# Minibinder mutants against an HK97 gp10 family phage protein

Target, a phage protein of the HK97 gp10 family: MARDGIDLSELDEFTDRLIQSSKEAGKAQKKFLRDQGTRLRRKTAQRARAEVPKVRVERPRYVREAGQYHKSIKRGKLHAKNGALRIRVYSGDPIAHLIEDGWTPKARDGSRGAAQDGKGVFEKAFEAFAPDYEKDAEEMIDEMIRKI

Starting binder: MRARLALAMRLPDGITLLFIYGRDGGPARTEVLFVRDPERFREALRRSRSPDEAVERLLREAE

In silico complex, binder last:
């Protein structure tokens, strides 16, 4: 899944006219984001079940109860600010970043243990979700056009 | 804040973006963002060295 999809030169007069012509577009946009946020959370939770064992983990400075990380994956509320609508999927677990990116354990004497590879839960769900998101966005456009 | 853009797509009434981001030591997040005003995104791009930086600017403004 590529990060090469930005092309603002293709924003054209037709698109701008559609944006200006529909008050119902605002409701459709909010519904779309809520639905996509829900789907993304589900994909992320599914990936978490695949990548992160639901077992208690105890380390010298850290205890994670069974399923704690998995329960921490949430969809935020729809937020409207500064001309943008946003919704996010996130983990509130204190060590979610370490699970995502990996870490190197440190012993009491300052020596380091084997590096722990990141699980990439959010990364992998994000990459898998992008095609679904694109398809759903196109379907929303098609539905809006049919109602005109 | 560091962000990575996976998808940007033009819609009839704005631009929708899908990206992942996080701060050092902070929780991982992914976000669906809809920008009604494409010029704000173009402006962010002009002030940025990359599309990823432009997304980071928009994320800060949306907060």
């Amino acid at each position: 899944m590529a990060r090469d999809g930005i092309d603002l030169s293709e924003l054209d007069e037709f698109t701008d006219r559609l944006i200006q012509s529909s008050k119902e577009a605002g409701k459709a946009q909010k519904k779309f984001l809520r639905d996509q946020g829900t789907r993304l959370r589900r994909k992320t939770a599914q990936r978490a079940r695949a990548e992160v064992p639901k077992v208690r983990v105890e380390r010298p400075r850290y205890v994670r109860e069974a399923g704690q990380y998995h329960k921490s994956i949430k969809r935020g509320k729809l937020h409207a600010k500064n001309g943008a609508l946003r919704i996010r999927v996130y983990s509130g677990d204190p060590i979610a970043h370490l699970i995502e990116d990996g870490w190197t354990p440190k012993a009491r004497d300052g020596s380091r243990g084997a590096a722990q590879d990141g699980k990439g839960v959010f990364e992998k769900a994000f990459e898998a979700f992008a095609p679904d998101y694109e398809k759903d966005a196109e379907e929303m456009i098609d539905e809006m056009i049919r109602k005109i | 804040m560091r962000a990575r853009l996976a998808l940007a797509m033009r819609l009839p009434d704005g631009i929708t973006l899908l990206f992942i981001y996080g701060r050092d030591g902070g929780p991982a997040r992914t976000e669906v963002l809809f920008v009604r005003d494409p010029e704000r995104f173009r402006e962010a791009l002009r002030r940025s060295r990359s599309p990823d930086e432009a997304v980071e600017r928009l994320l800060r403004e949306a907060e």

Every structure and outcome here is a computed view of the interface, not a laboratory measurement.

## The binder's first strand and the following loop

Problem: Does the binder edit A6F improve predicted recognition of the target?

Solution: Yes, it improves. The starting design has no reliable modelled placement, whereas F6, on the first strand, rests against target F126 and E127. The ring probably covers surface that alanine cannot reach. This mutant becomes the template, the best design so far, which receives further edits until another beats it.

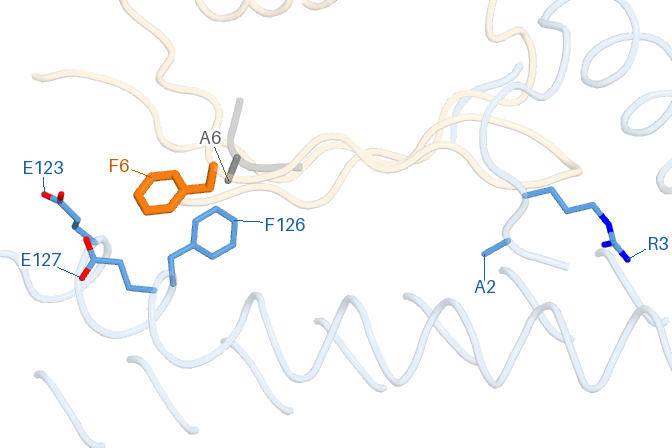
A6F with target E123, F126 and E127, showing the old side chain in gray, the new in orange and target residues in blue. Dashes in these pictures mark polar contacts in a single prediction; the discussion ignores those that don't recur across predictions.

Problem: Is the target expected to be bound less tightly after P12F?

Solution: Yes, far less tightly. Loop residue P12 lies against target I141, and the mutant cannot be placed with confidence. Proline's rigidity may shape this loop, and the template keeps it.

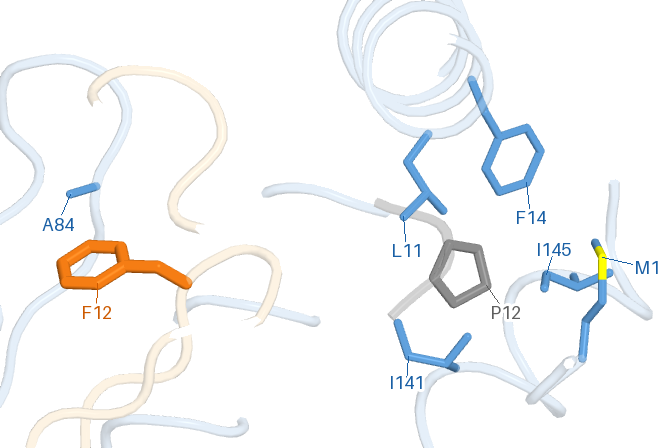
P12F near target I141 and I145.

## Across the binder's sheet and its loops

Problem: Do F19I and T30R together favour or disfavour predicted binding?

Solution: They strongly disfavour it, and neither is kept. Binder F19 only grazes target F126, while T30 forms a backbone hydrogen bond with target V89 and meets target F122 and F126. The mutant's placement is uncertain. A long, charged arginine may suit that aromatic patch poorly, but this pair cannot isolate the cause.

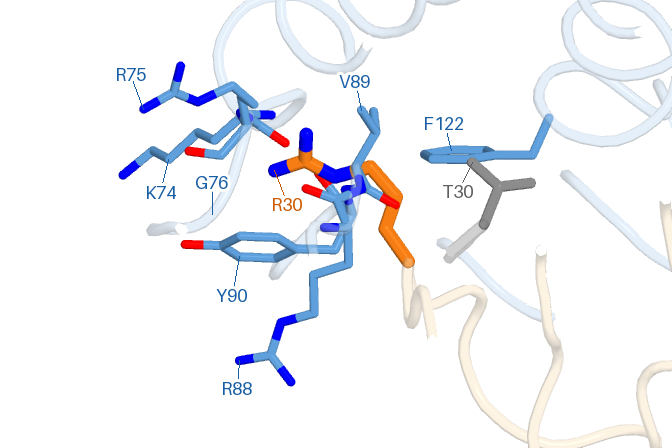
T30R with target V89, Y90 and F122.

Problem: I need a binder predicted to be at least as good as the template. Does L18F clear that bar?

Solution: No, it falls short. L18, on the second strand, nestles among target helix residues F126, F129, A130 and Y133. Phenylalanine yields no dependable pose, perhaps because its rigid ring crowds them.

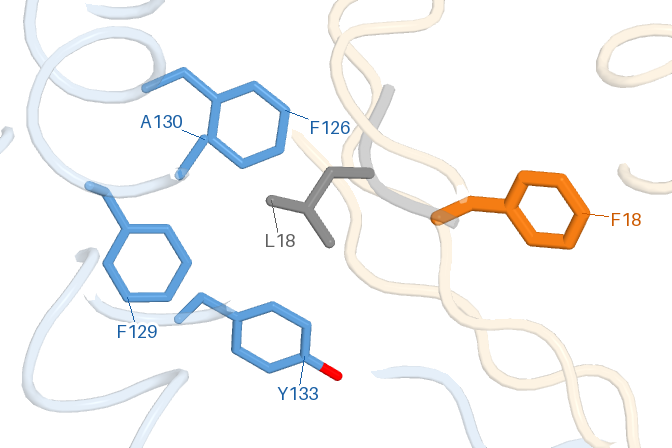
L18F among target F126, F129, A130 and Y133.

Problem: Consider L18M with T30A. Does the pair raise, lower or preserve predicted binding?

Solution: It roughly preserves it, so the template stays. M18 retains leucine's partners and adds target L40. A30 keeps the backbone bond and its contact with target F126, but loses target F122. Binder L11 also gains target M140, and binder P12 gains target L18 and M144. Gains and losses may cancel.

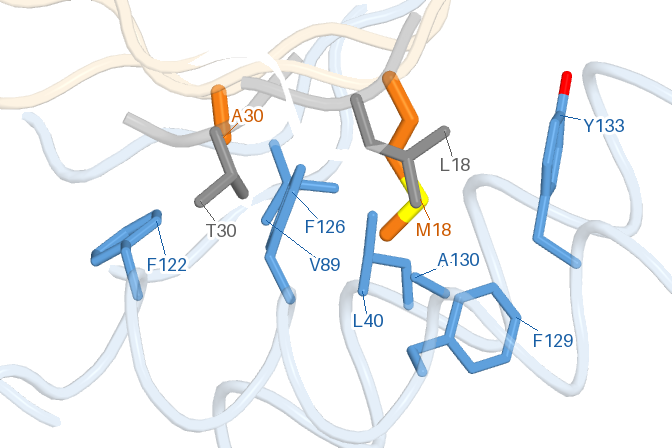
L18M and T30A with target L40, V89, F122, F126 and Y133.

Problem: Is F6E expected to increase affinity for the target?

Solution: No, a decrease is expected. The ring that covers target F126 and E127 is gone, and no clear binding mode remains. Glutamate offers less nonpolar surface and may be repelled by target E127.

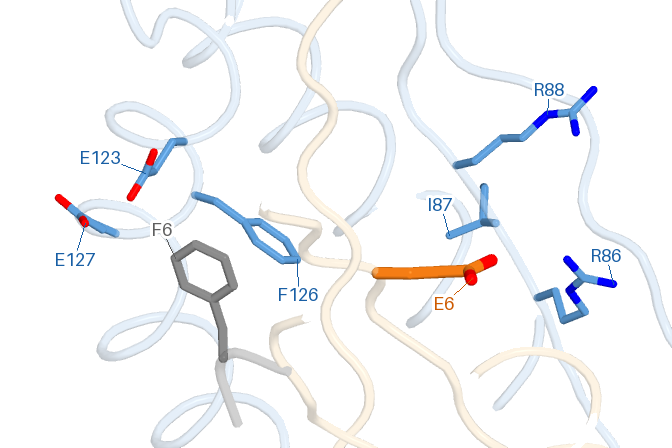
F6E beside target E123, F126 and E127.

Problem: Does G14K confer better modelled recognition?

Solution: No, it worsens greatly, and the placement becomes unreliable. Binder G14 has no consistent target contact, so contacts do not explain this. Glycine may permit a backbone shape that lysine resists.

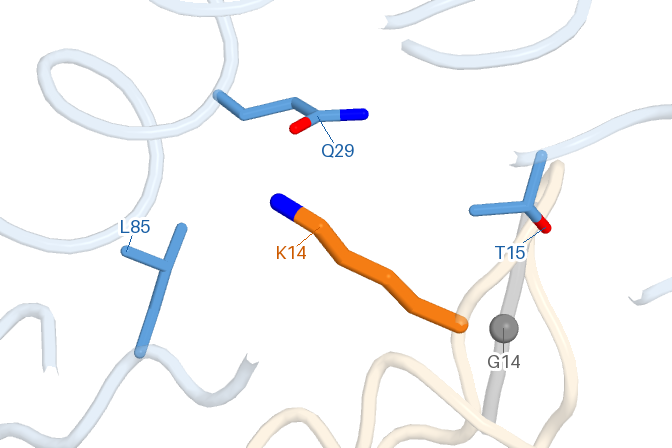
G14K with target T15, Q29 and L85.

Problem: Will the target be held less tightly after G26L, according to the prediction?

Solution: Yes, much less tightly. Loop residue G26 just brushes target H97, and the mutant has no convincing pose. The loop may need glycine's flexibility or lack room for leucine.

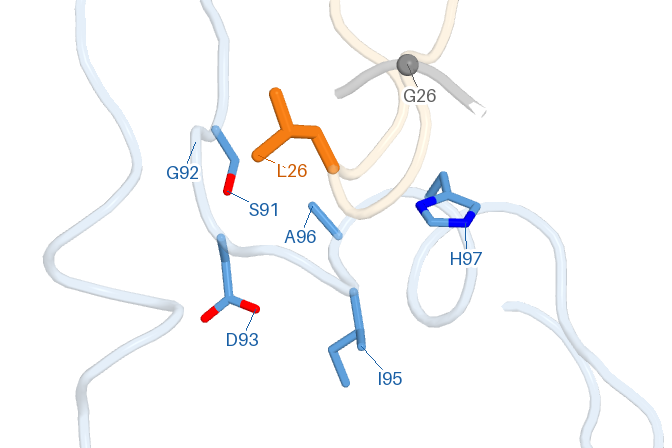
G26L near target S91, A96 and H97.

Problem: Would you expect L33F with E63H to favour or disfavour binding?

Solution: The pair disfavours predicted binding and leaves the pose unresolved. In the template, L33 leans on target R86, and terminal E63 skims target K81 and R86. Losing an acid near these basic residues could hurt, as could the bulkier ring.

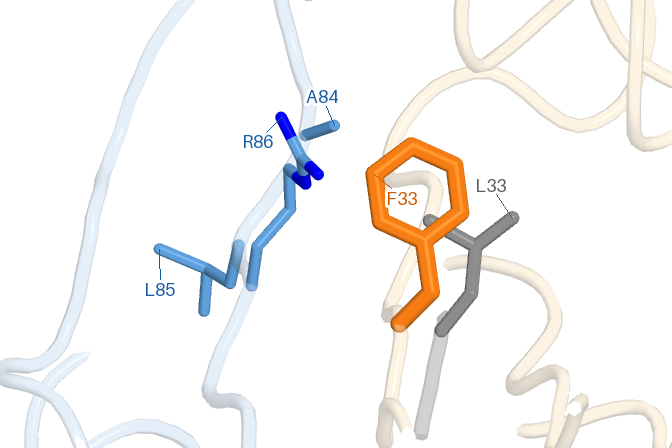
L33F beside target A84, L85 and R86.

Problem: Does L18I at least match the template's predicted binding?

Solution: No, it falls short. Leucine's fit against target F126, F129, A130 and Y133 gives way to an uncertain placement. Since phenylalanine also fares worse and methionine is tolerated alongside T30A, this position seems to prefer a flexible chain without branching near the backbone.

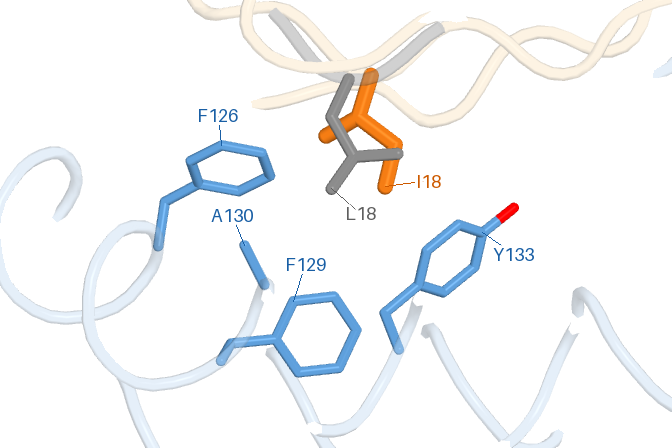
L18I among target F126, F129, A130 and Y133.

## The binder's third strand and its neighbours

Problem: Consider V32W. Does it raise, lower or preserve computed binding?

Solution: It lowers it sharply. Binder V32 pairs its backbone with target I87 and touches target Y133. Tryptophan gives no trustworthy pose and is probably too large to fit where the two strands meet.

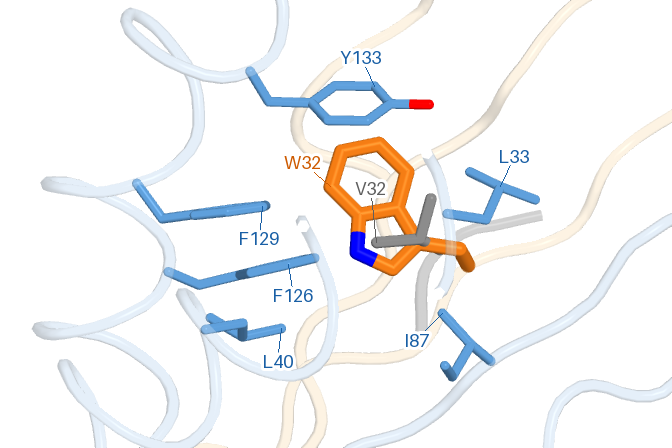
V32W with target L33, I87, F129 and Y133.

Problem: Is P27L with L33F expected to increase affinity?

Solution: No, a decrease is expected. Binder P27 lightly touches target S91 and binder L33 contacts target R86, but the mutant's position is unclear. Both mutants carrying L33F fare worse, which casts suspicion on it without isolating it.

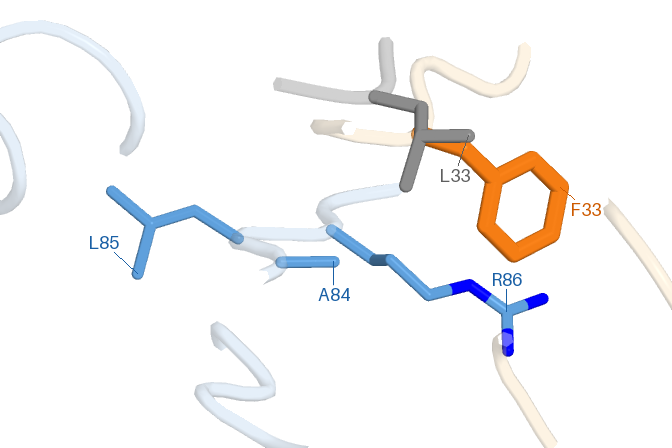
L33F with target A84, L85 and R86.

Problem: Does V32I improve predicted recognition?

Solution: Yes, greatly. I32 keeps the backbone bond to target I87 and the contact with Y133, and now also packs against target L33, Q36, I87 and F129. Binder F34 gains target L33 too. One extra carbon appears to fill a hollow that valine underfills and tryptophan overfills. This becomes the template.

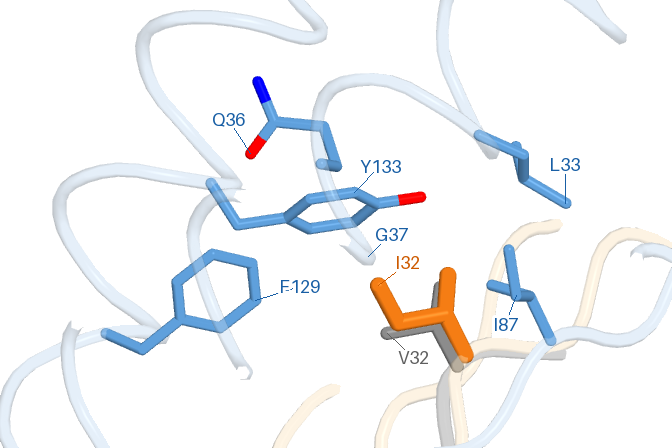
V32I among target L33, Q36, I87, F129 and Y133.

Problem: Will modelled binding be less tight after L7K and A28E?

Solution: Yes, less tight. K7 trades leucine's packing against target Y133 and E134 for a salt bridge with E134. E28 keeps alanine's contact with target E100 and adds a backbone bond to target S91, but brings its negative charge near target D101. Nearby contacts rearrange, and binder D13 loses its hydrogen bond to target Q29. Repulsion or lost packing may outweigh the new bonds.

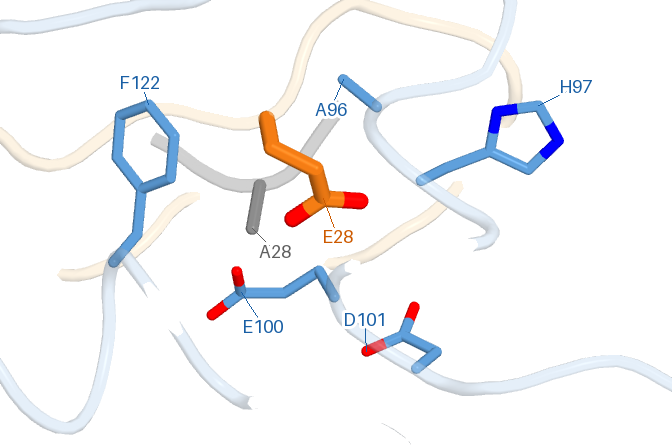
A28E near target A96, H97, E100 and D101.

Problem: Does F34I favour or disfavour predicted binding?

Solution: It disfavours it. F34 contacts target Q29, L33 and L85 and pairs with the L85 backbone, whereas I34 scarcely reaches L85. The binder shifts, its R36 losing a hydrogen bond to target Q29 while its R4 gains a salt bridge to target E127. The ring probably anchors this end of the strand.

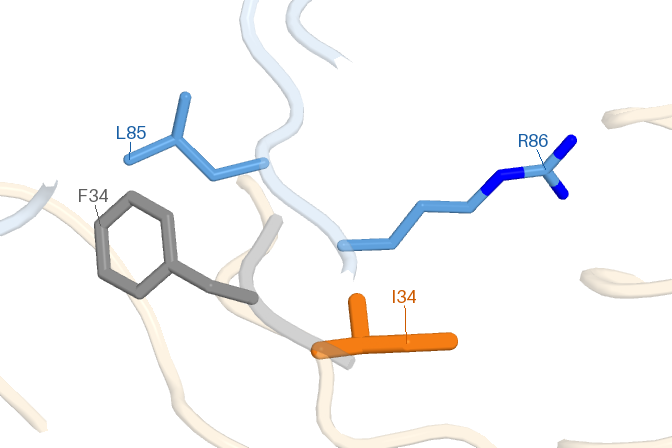
F34I beside target L85 and R86.

## Along the target's helices and the interface rim

Problem: I need predicted binding no weaker than the template's. Does M9W deliver it?

Solution: No, it falls far short. Binder M9 lies along target E134, A137 and E138, while W9 retains only E138. Flexible methionine likely follows the helix surface better than a broad, rigid ring.

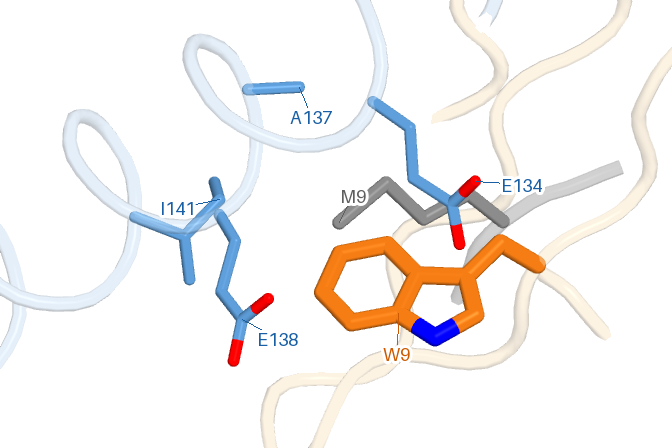
M9W with target E134, A137, E138 and I141.

Problem: Consider F19I alone. Does it raise, lower or preserve predicted binding?

Solution: It raises it, and joins the template. Both side chains merely graze target F126, but binder I20 now settles against that ring, so the benefit may be indirect. This points to T30R as the liability in the earlier pair, although the template has since changed.

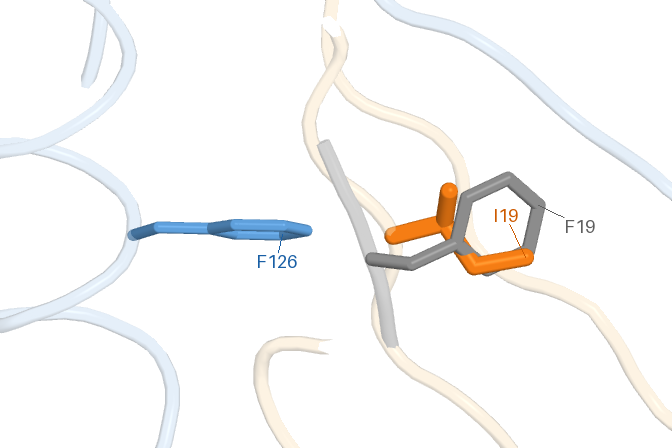
F19I near target F126.

Problem: Are A28P and A62L together expected to increase affinity?

Solution: Yes, an increase is expected, and both are kept. P28 gives up the backbone bond that A28 makes to target S91 in this template, retains target A96 and F122, and adds target H97 and E100. L62 replaces alanine's glancing contacts with packing against target A84 and a backbone hydrogen bond to target N82. Binder R23 gains a salt bridge to target E123. A stiffer loop or added nonpolar surface could help, but neither edit is tested alone.

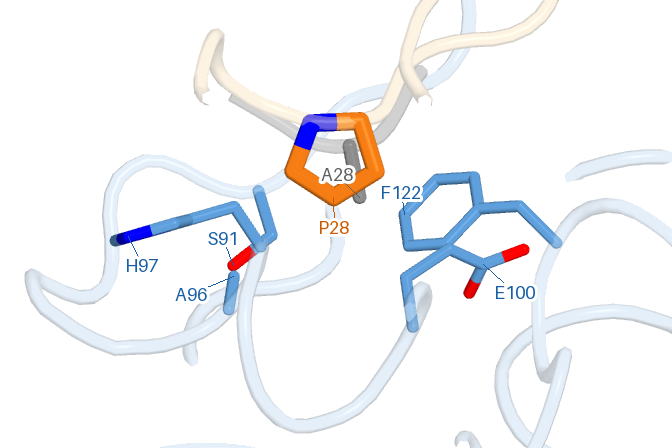
A28P with target S91, A96, H97, E100 and F122.

## The whole interface

The best design overall carries A6F, F19I, A28P, V32I and A62L. It ranks far above the start and has a confidently predicted interface.

Its sequence: MRARLFLAMRLPDGITLLIIYGRDGGPPRTEILFVRDPERFREALRRSRSPDEAVERLLRELE

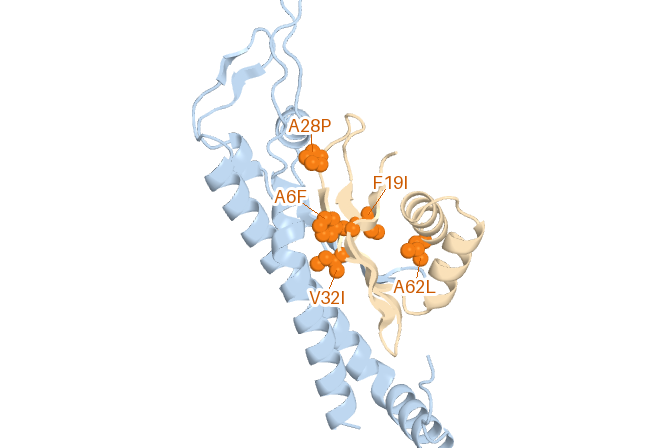
The final complex, with the target pale blue, the binder pale orange and side chains that differ from the start as orange spheres.

The predictions favour a binder strand whose positions 30, 32 and 34 pair backbones with target V89, I87 and L85, supported by closely fitted nonpolar side chains. They prefer isoleucine at binder position 32, phenylalanine at 6 and 34, leucine or possibly methionine at 18, methionine at 9, isoleucine at 19 and a small residue at 30. At the rim, they favour P28 and L62 as a pair.

They disfavour large rings at binder positions 9, 12, 18 and 32, isoleucine at 18 or 34, and long side chains replacing G14 or G26. Acids facing target E127 or D101, and arginine beside target F122 and F126, also appear best avoided.